# Nanobody substitutions against a LytTr domain protein

The target is a LytTr DNA-binding domain-containing protein from Sphingobacteriaceae.

Target sequence: MKIRKDMNALIIAQEISESRNQETMRGTENHIFIRDTNVIRRLKLDDILFAEAMGDYVKLHTQEKLYAIHTKLKTVEERLPSCSFLRIHRSYIVALNKIDTFQGGSLQIGSRFLPVSDTYKKILNVRMNIL

Starting nanobody, numbered sequentially along the chain: QVQLVESGGGLVQTGDSLRLSCAASGRTSSIATLGWFRQAPGKERELVAAINRDGSGTYYADFAKGRFTISRDNAKNMLYLRMSSLKPEDTAVYYCAASRDMVIDYKAGEYDYWGQGTQVTVSS

Predicted starting complex, target first:
């Protein structure tokens, strides 16, 4: 019983340490790793334009190519740094520093226009640092 | 396959209004975005207006804002463009286009299906 409690405390401490390492990496690192088919691939956060939910996949749109990862948009939202990325729609997360224009409930990144749900409009306006 | 057929073009005077129609047929459930492009002689095709299938997002080019209205009738699989206050610079072939992507893109190369086009000519 004592040994079992000590092992549980060790397991919990290890999980806390791993969680803090992930949070520290997210706060100081400029990249993430994604599961791209059978490859774990490094992806720079600055390369990500927006994430799009599509069925059982999330499409990460970057400057150069599209990555489809088998995950939920909520998981992507939790893993991307909230200081740089914001959910704007049930289907979309955007990189705030990649937004070109916002007008009439639509948000432009490059040649693409994404809808912003009413639920997210207030937080988006706050986060955009509008003069 | 999706087929798109435009109609409603013609010769009109400056200041007139005109309504373009686009009938979609075939596997229309695969369409996520519908739009109108135009191409004047010697110019590239340019996006005029676009709308998501469920109507959640619309786009208008700057030259179209306040003059053109895109709309759709899901029951009839029709897309419309009402053009008012027409100018000679609106003279072009107008194309109906469809994409399987919910994200509206102004690049013509991102659209999967195209109509044959309908000519609009606006005289002085």
């Amino acid at each position: 019983m004592k040994i079992r409690k000590d092992m549980n405390a060790l397991i919990i401490a290890q999980e806390i340490s791993e969680s803090r390492n992930q949070e520290t990496m997210r706060g100081t690192e400029n990249h993430i790793f994604i599961r791209d088919t059978n490859v774990i691939r490094r992806l720079k956060l600055d390369d990500i334009l927006f994430a799009e939910a599509m069925g059982d996949y999330v499409k990460l749109h970057t400057q150069e190519k599209l990555y489809a990862i088998h995950t939920k948009l909520k998981t992507v939202e939790e893993r991307l740094p909230s200081c740089s990325f914001l959910r704007i729609h049930r289907s979309y997360i955007v990189a705030l520093n990649k937004i070109d224009t916002f007008q009439g409930g639509s948000l432009q990144i490059g040649s693409r226009f994404l809808p912003v749900s009413d639920t997210y409009k207030k937080i988006l306006n706050v986060r955009m640092n509008i003069l | 396959q999706v087929q798109l057929v435009e109609s409603g073009g013609g010769l009109v005077q400056t200041g007139d209004s005109l309504r373009l129609s686009c009938a979609a047929s075939g596997r229309t459930s695969s369409i996520a975005t519908l739009g109108w492009f135009r191409q004047a002689p010697g110019k590239e095709r340019e996006l005029v207006a676009a709308i998501n299938r469920d109507g959640s997002g619309t786009y208008y080019a700057d030259f179209a804002k306040g003059r053109f209205t895109i709309s759709r009738d899901n029951a009839k699989n029709m897309l419309y463009l009402r053009m008012s206050s027409l100018k000679p610079e609106d003279t072009a072939v107008y194309y109906c286009a469809a994409s399987r992507d919910m994200v509206i893109d102004y690049k013509a190369g991102e659209y999967d299906y195209w109509g044959q086009g309908t000519q609009v000519t606006v005289s002085s």

Every structure and binding outcome here is a computed prediction, and nothing has been measured.

## The CDR3 loop

Is the K107R variant predicted to lose affinity for the target?

Result: No, it gains a great deal of predicted affinity and becomes the best design so far. The binder's Lys107 rests against target Ser111. Arginine keeps that contact and adds a hydrogen bond to the serine, which may help despite the like charge of target Arg112 nearby.

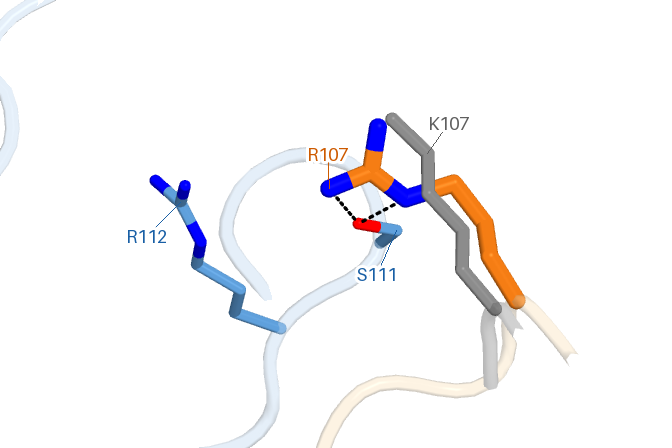
K107R beside target Ser111 and Arg112, with the old side chain gray, the new one orange and target residues blue. Only one of the repeated predictions is pictured each time, with dashes for its possible hydrogen bonds; the text counts only contacts that most of the models share.

Should Y106G be considered a predicted gain-of-binding variant?

Result: No, predicted binding falls sharply, so tyrosine stays. Binder Tyr106 lies against target Ser111 and Phe113 and forms a backbone-to-backbone hydrogen bond with Ser111. With glycine, no reliable bound arrangement emerges. Removing the side chain probably costs packing and loosens the loop.

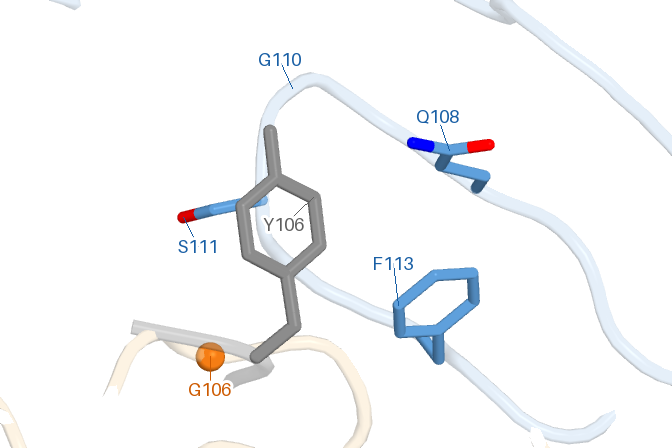
Y106G laid onto the earlier design's pose, with target Gln108, Gly110, Ser111 and Phe113.

Does R107P weaken the modelled interaction between binder and target?

Result: Yes, it greatly weakens the modelled interaction, and arginine is retained. Binder Arg107 touches and hydrogen-bonds to target Ser111, whereas the proline variant cannot be placed with confidence. Proline cannot donate a hydrogen bond, and its ring may force an unsuitable backbone shape.

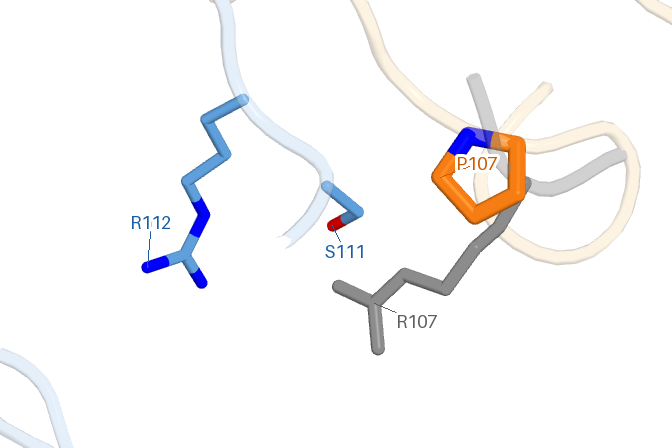
R107P laid onto the earlier design's pose, with target Ser111 and Arg112.

Is V103I expected to cost affinity?

Result: No, predicted affinity is preserved, and valine stays. Binder Val103 nestles among target Phe50, Tyr92, Arg112 and Leu114. The slightly larger isoleucine keeps these contacts except for Leu114, so this largely hydrophobic patch seems to accept either branched side chain.

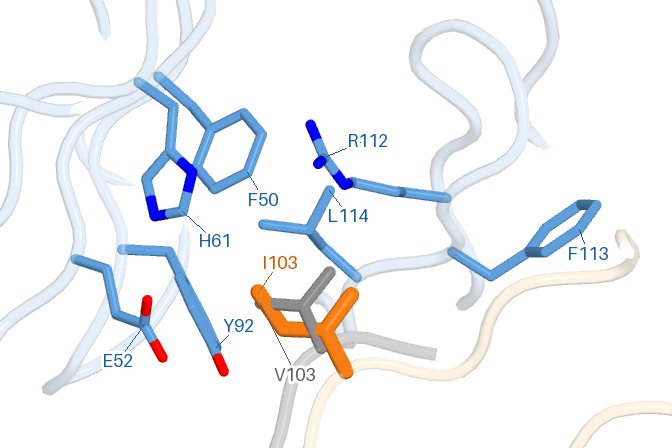
V103I among target residues including Phe50, Tyr92, Arg112 and Leu114.

Does D101S count as a gain in computed binding?

Result: Yes, computed binding improves, and the substitution is carried forward. Binder Asp101 holds a negative charge close to target Glu52. Serine is neutral and hydrogen-bonds to target Glu52 and Tyr92, plausibly replacing repulsion with attraction. The binder's Met102 also gains packing against target His89 and Tyr92 and a backbone hydrogen bond to Tyr92, while its framework Lys65 loses a hydrogen bond to target Gln103.

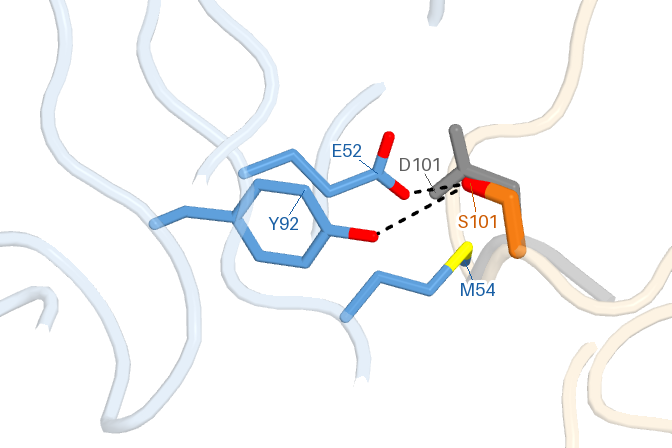
D101S with the old binder laid onto the new pose, beside target Glu52, Met54 and Tyr92.

Does M102L weaken the predicted interaction?

Result: No, the predicted interaction tightens, and leucine joins the best design so far. Like Met102, binder Leu102 touches target Tyr92 and hydrogen-bonds to it through the backbone, but it trades contact with target His89 for Pro115. The branched, less flexible side chain may fit better against the tyrosine and proline rings.

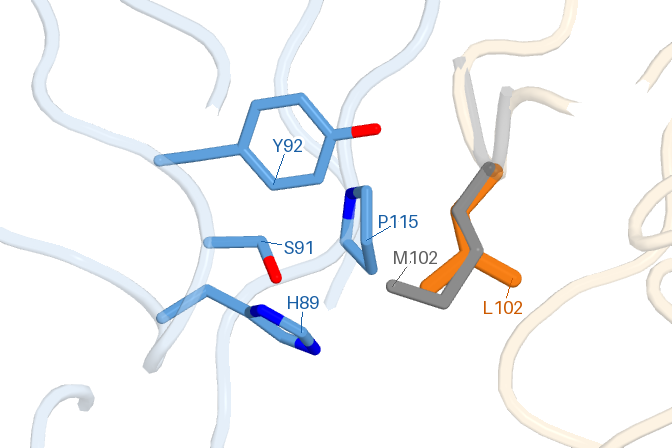
M102L with target His89, Ser91, Tyr92 and Pro115.

## CDR2 and CDR3 around target Ser111 to Pro115

Does the Y59H variant lose modelled affinity?

Result: No, modelled affinity is about the same, and tyrosine remains. Either ring at this CDR2 position leans on target Phe113, suggesting that histidine can stand in for tyrosine. Binder Tyr106, which no longer packs against Phe113 in the best design so far, regains that contact without a clear net benefit.

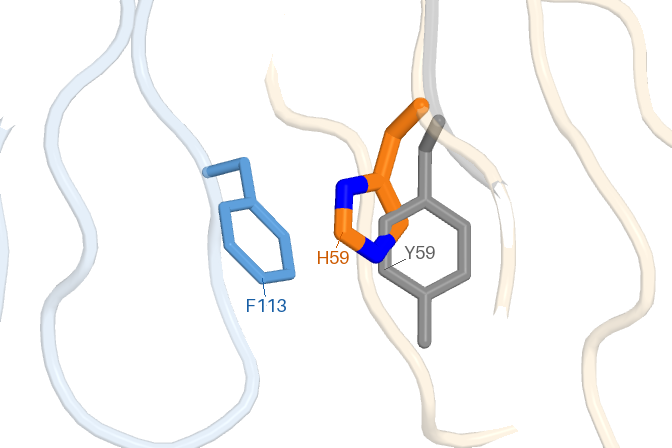
Y59H beside target Phe113.

Should D105P be expected to gain binding?

Result: No, it suffers a large loss of predicted binding, so aspartate is kept. In CDR3, Asp105 lies against target Ser111 and Arg112, hydrogen-bonding to the serine and forming a salt bridge with the arginine. The proline variant yields no trustworthy complex. Its side chain can make neither polar interaction, and it may also distort the backbone pairing on either side.

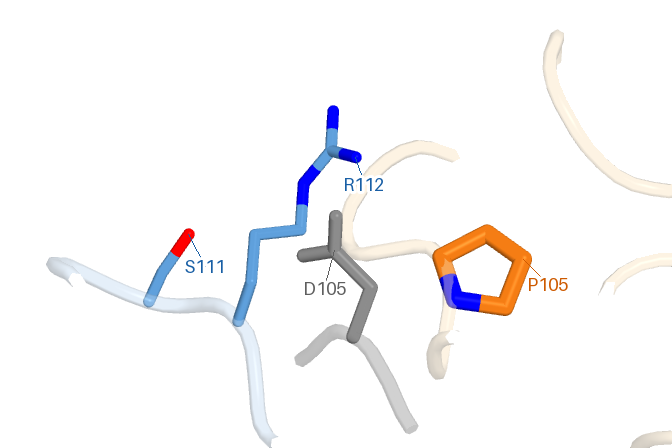
D105P with target Ser111 and Arg112.

Does R107K weaken the computed interaction?

Result: No, the computed interaction is essentially unaffected, and arginine stays. Restoring the binder's lysine removes the hydrogen bond to target Ser111 and the close approach to target Arg112, leaving the packing on Ser111. The contacts do not explain why K107R matters so much in the starting design and its reversal so little here. The substitutions adopted since may reduce reliance on this position.

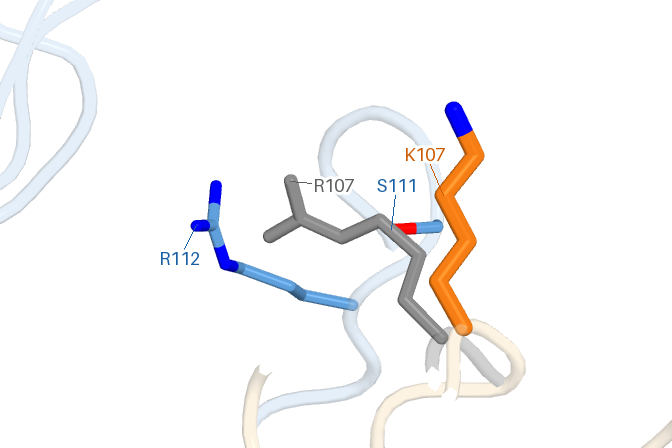
R107K with target Ser111 and Arg112.

Is the Y106N variant predicted to lose affinity?

Result: Yes, predicted affinity drops, and the variant is set aside. Binder Asn106 keeps the tyrosine's backbone hydrogen bond and packing with target Ser111, so no lost contact accounts for the drop. A small polar amide may be a poorer match for the surface near target Phe113.

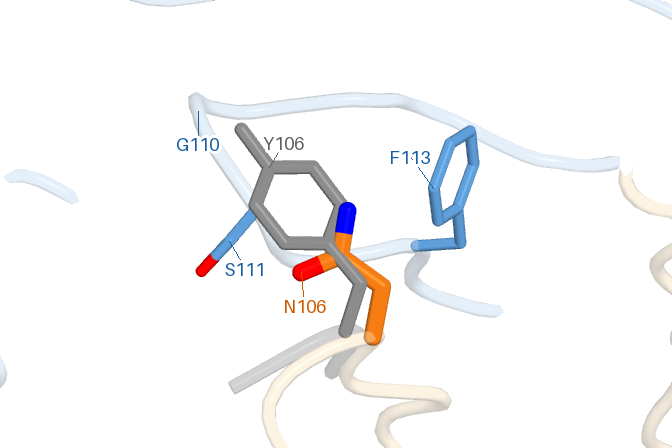
Y106N with target Gly110, Ser111 and Phe113.

Should Y106L be considered a gain in modelled binding?

Result: Yes, it gains modelled binding and becomes the best design so far. Binder Leu106 preserves the backbone hydrogen bond and packing with target Ser111 and also reaches target Phe113, although binder Asp105 stops packing against Ser111. Taken with glycine and asparagine, this suggests that the position favors hydrophobic bulk, with leucine fitting better than tyrosine.

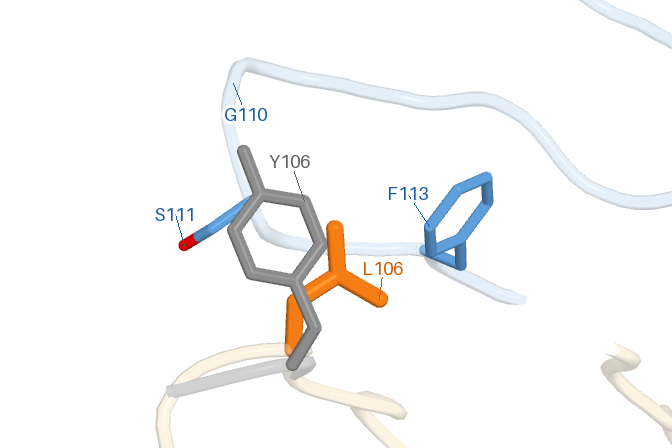
Y106L with target Gly110, Ser111 and Phe113.

Is Y59A expected to weaken the interaction?

Result: Yes, the predicted interaction weakens, so the binder keeps Tyr59. Alanine still touches target Phe113, but a methyl group presumably covers less of it than a tyrosine or histidine ring does.

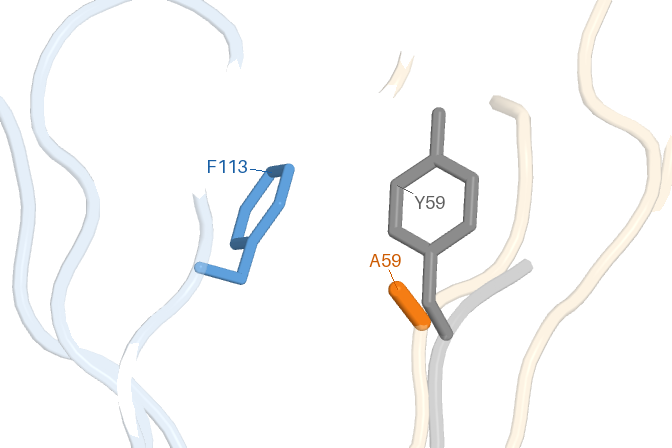
Y59A beside target Phe113.

Does the S56V variant lose computed affinity?

Result: No, computed affinity is preserved, and serine remains. Ser56 in CDR2 only grazes target Pro115, and valine only brushes target Gly104. The position seems too peripheral for this exchange to matter.

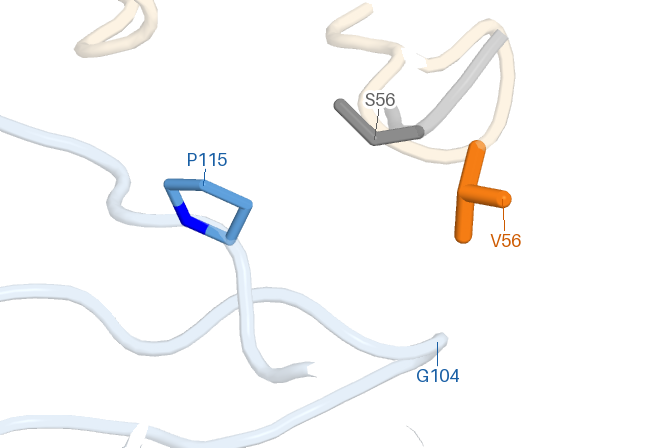
S56V with target Gly104 and Pro115.

Is R107N predicted to be a gain-of-binding variant?

Result: No, it is neutral for predicted binding, and arginine is retained. Asn107 in CDR3 still hydrogen-bonds to target Ser111, giving up the packing there along with the positive charge near target Arg112. Since lysine is also tolerated, neither the charge nor the hydrogen bond appears individually essential at this stage.

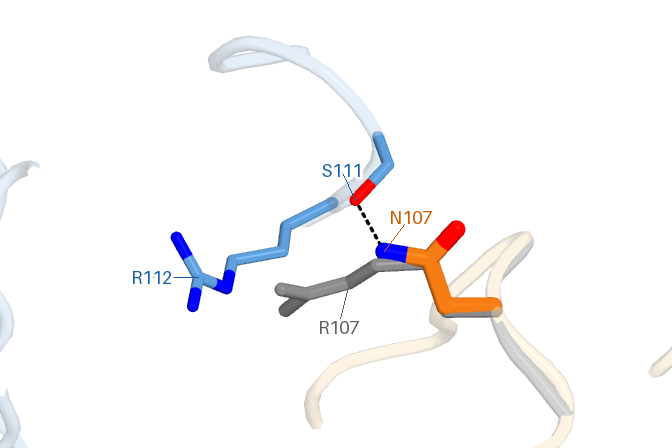
R107N with target Ser111 and Arg112.

## CDR3 facing target Glu52 and Tyr92

Does V103W weaken the modelled interaction?

Result: Yes, the modelled interaction is far weaker, and valine stays. Tryptophan keeps the valine's contacts with target Phe50, Tyr92, Arg112 and Leu114 and adds Glu52 and His61, but the binder shifts. Its Ser101 loses the hydrogen bonds to target Glu52 and Tyr92, and its Leu102 loses the backbone bond to Tyr92, while its Lys65 regains the bond to target Gln103. The bulky indole probably pries the neighboring residues out of position.

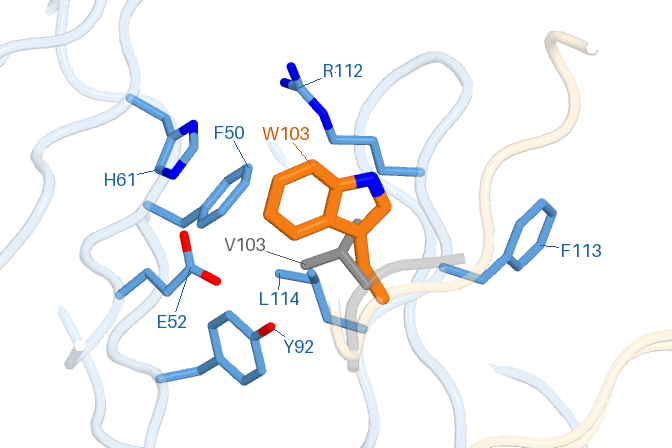
V103W among target residues including Phe50, Glu52, His61 and Tyr92.

Is the S101K variant expected to lose affinity?

Result: Yes, much predicted affinity is lost, so serine is kept. Although opposite in charge to target Glu52, binder Lys101 hardly reaches it, and the serine's hydrogen bonds to target Glu52 and Tyr92 disappear. Binder Leu102 also loses its backbone bond to Tyr92 and its contact with target Pro115. Lysine is probably too long for a spot that suits a short, neutral hydrogen-bonding group.

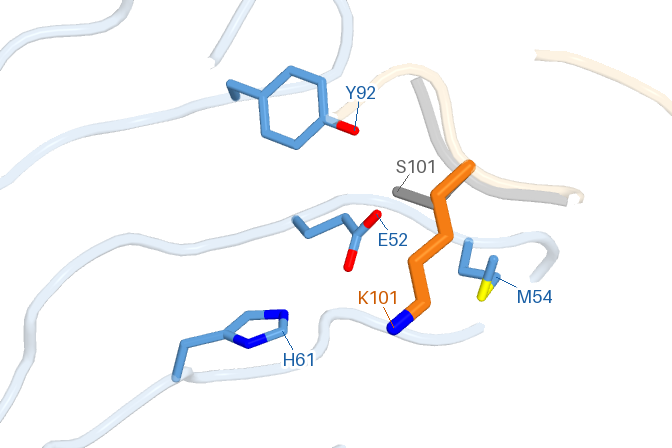
S101K with target Glu52, Met54, His61 and Tyr92.

## The whole interface

The best design overall carries D101S/M102L/Y106L/K107R. It is predicted to bind far better than the starting nanobody, and its interface is modelled with confidence.

Final sequence: QVQLVESGGGLVQTGDSLRLSCAASGRTSSIATLGWFRQAPGKERELVAAINRDGSGTYYADFAKGRFTISRDNAKNMLYLRMSSLKPEDTAVYYCAASRSLVIDLRAGEYDYWGQGTQVTVSS

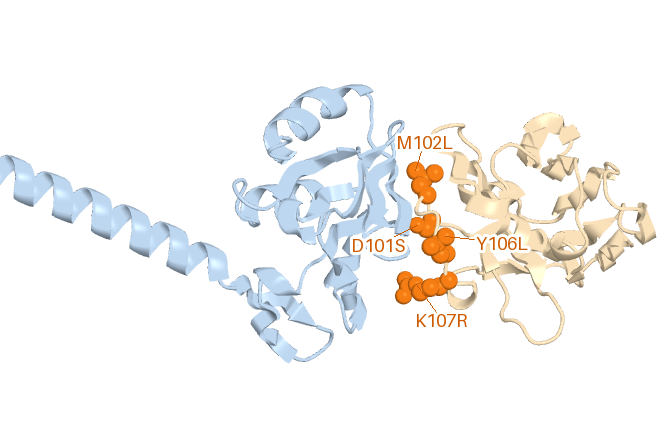
The final complex, with the target pale blue, the binder pale orange and the side chains that differ from the start as orange spheres.

What does this target want from a binder?

The predictions favor an interface carried by CDR3 positions 101 to 107, with the backbones of binder Ile104 and Leu106 hydrogen-bonded to those of target Phe113 and Ser111, respectively. The preferred polar side chains are a small, neutral serine at 101, bonding to target Glu52 and Tyr92, and an aspartate at 105, paired with target Arg112, though aspartate is compared only with proline. Arginine at 107 is strongly favored over lysine in the starting design, but lysine and asparagine do about as well in later ones.

For packing, the predictions favor leucine at binder position 102 against target Tyr92 and Pro115, and valine or isoleucine at 103 against target Phe50, Tyr92 and Arg112. Target Phe113 is best met by leucine at 106 and a tyrosine or histidine ring at CDR2 position 59.

They disfavor the charged aspartate or lysine at binder position 101, tryptophan's bulk at 103, proline at 105 or 107, glycine or asparagine at 106, and alanine at 59.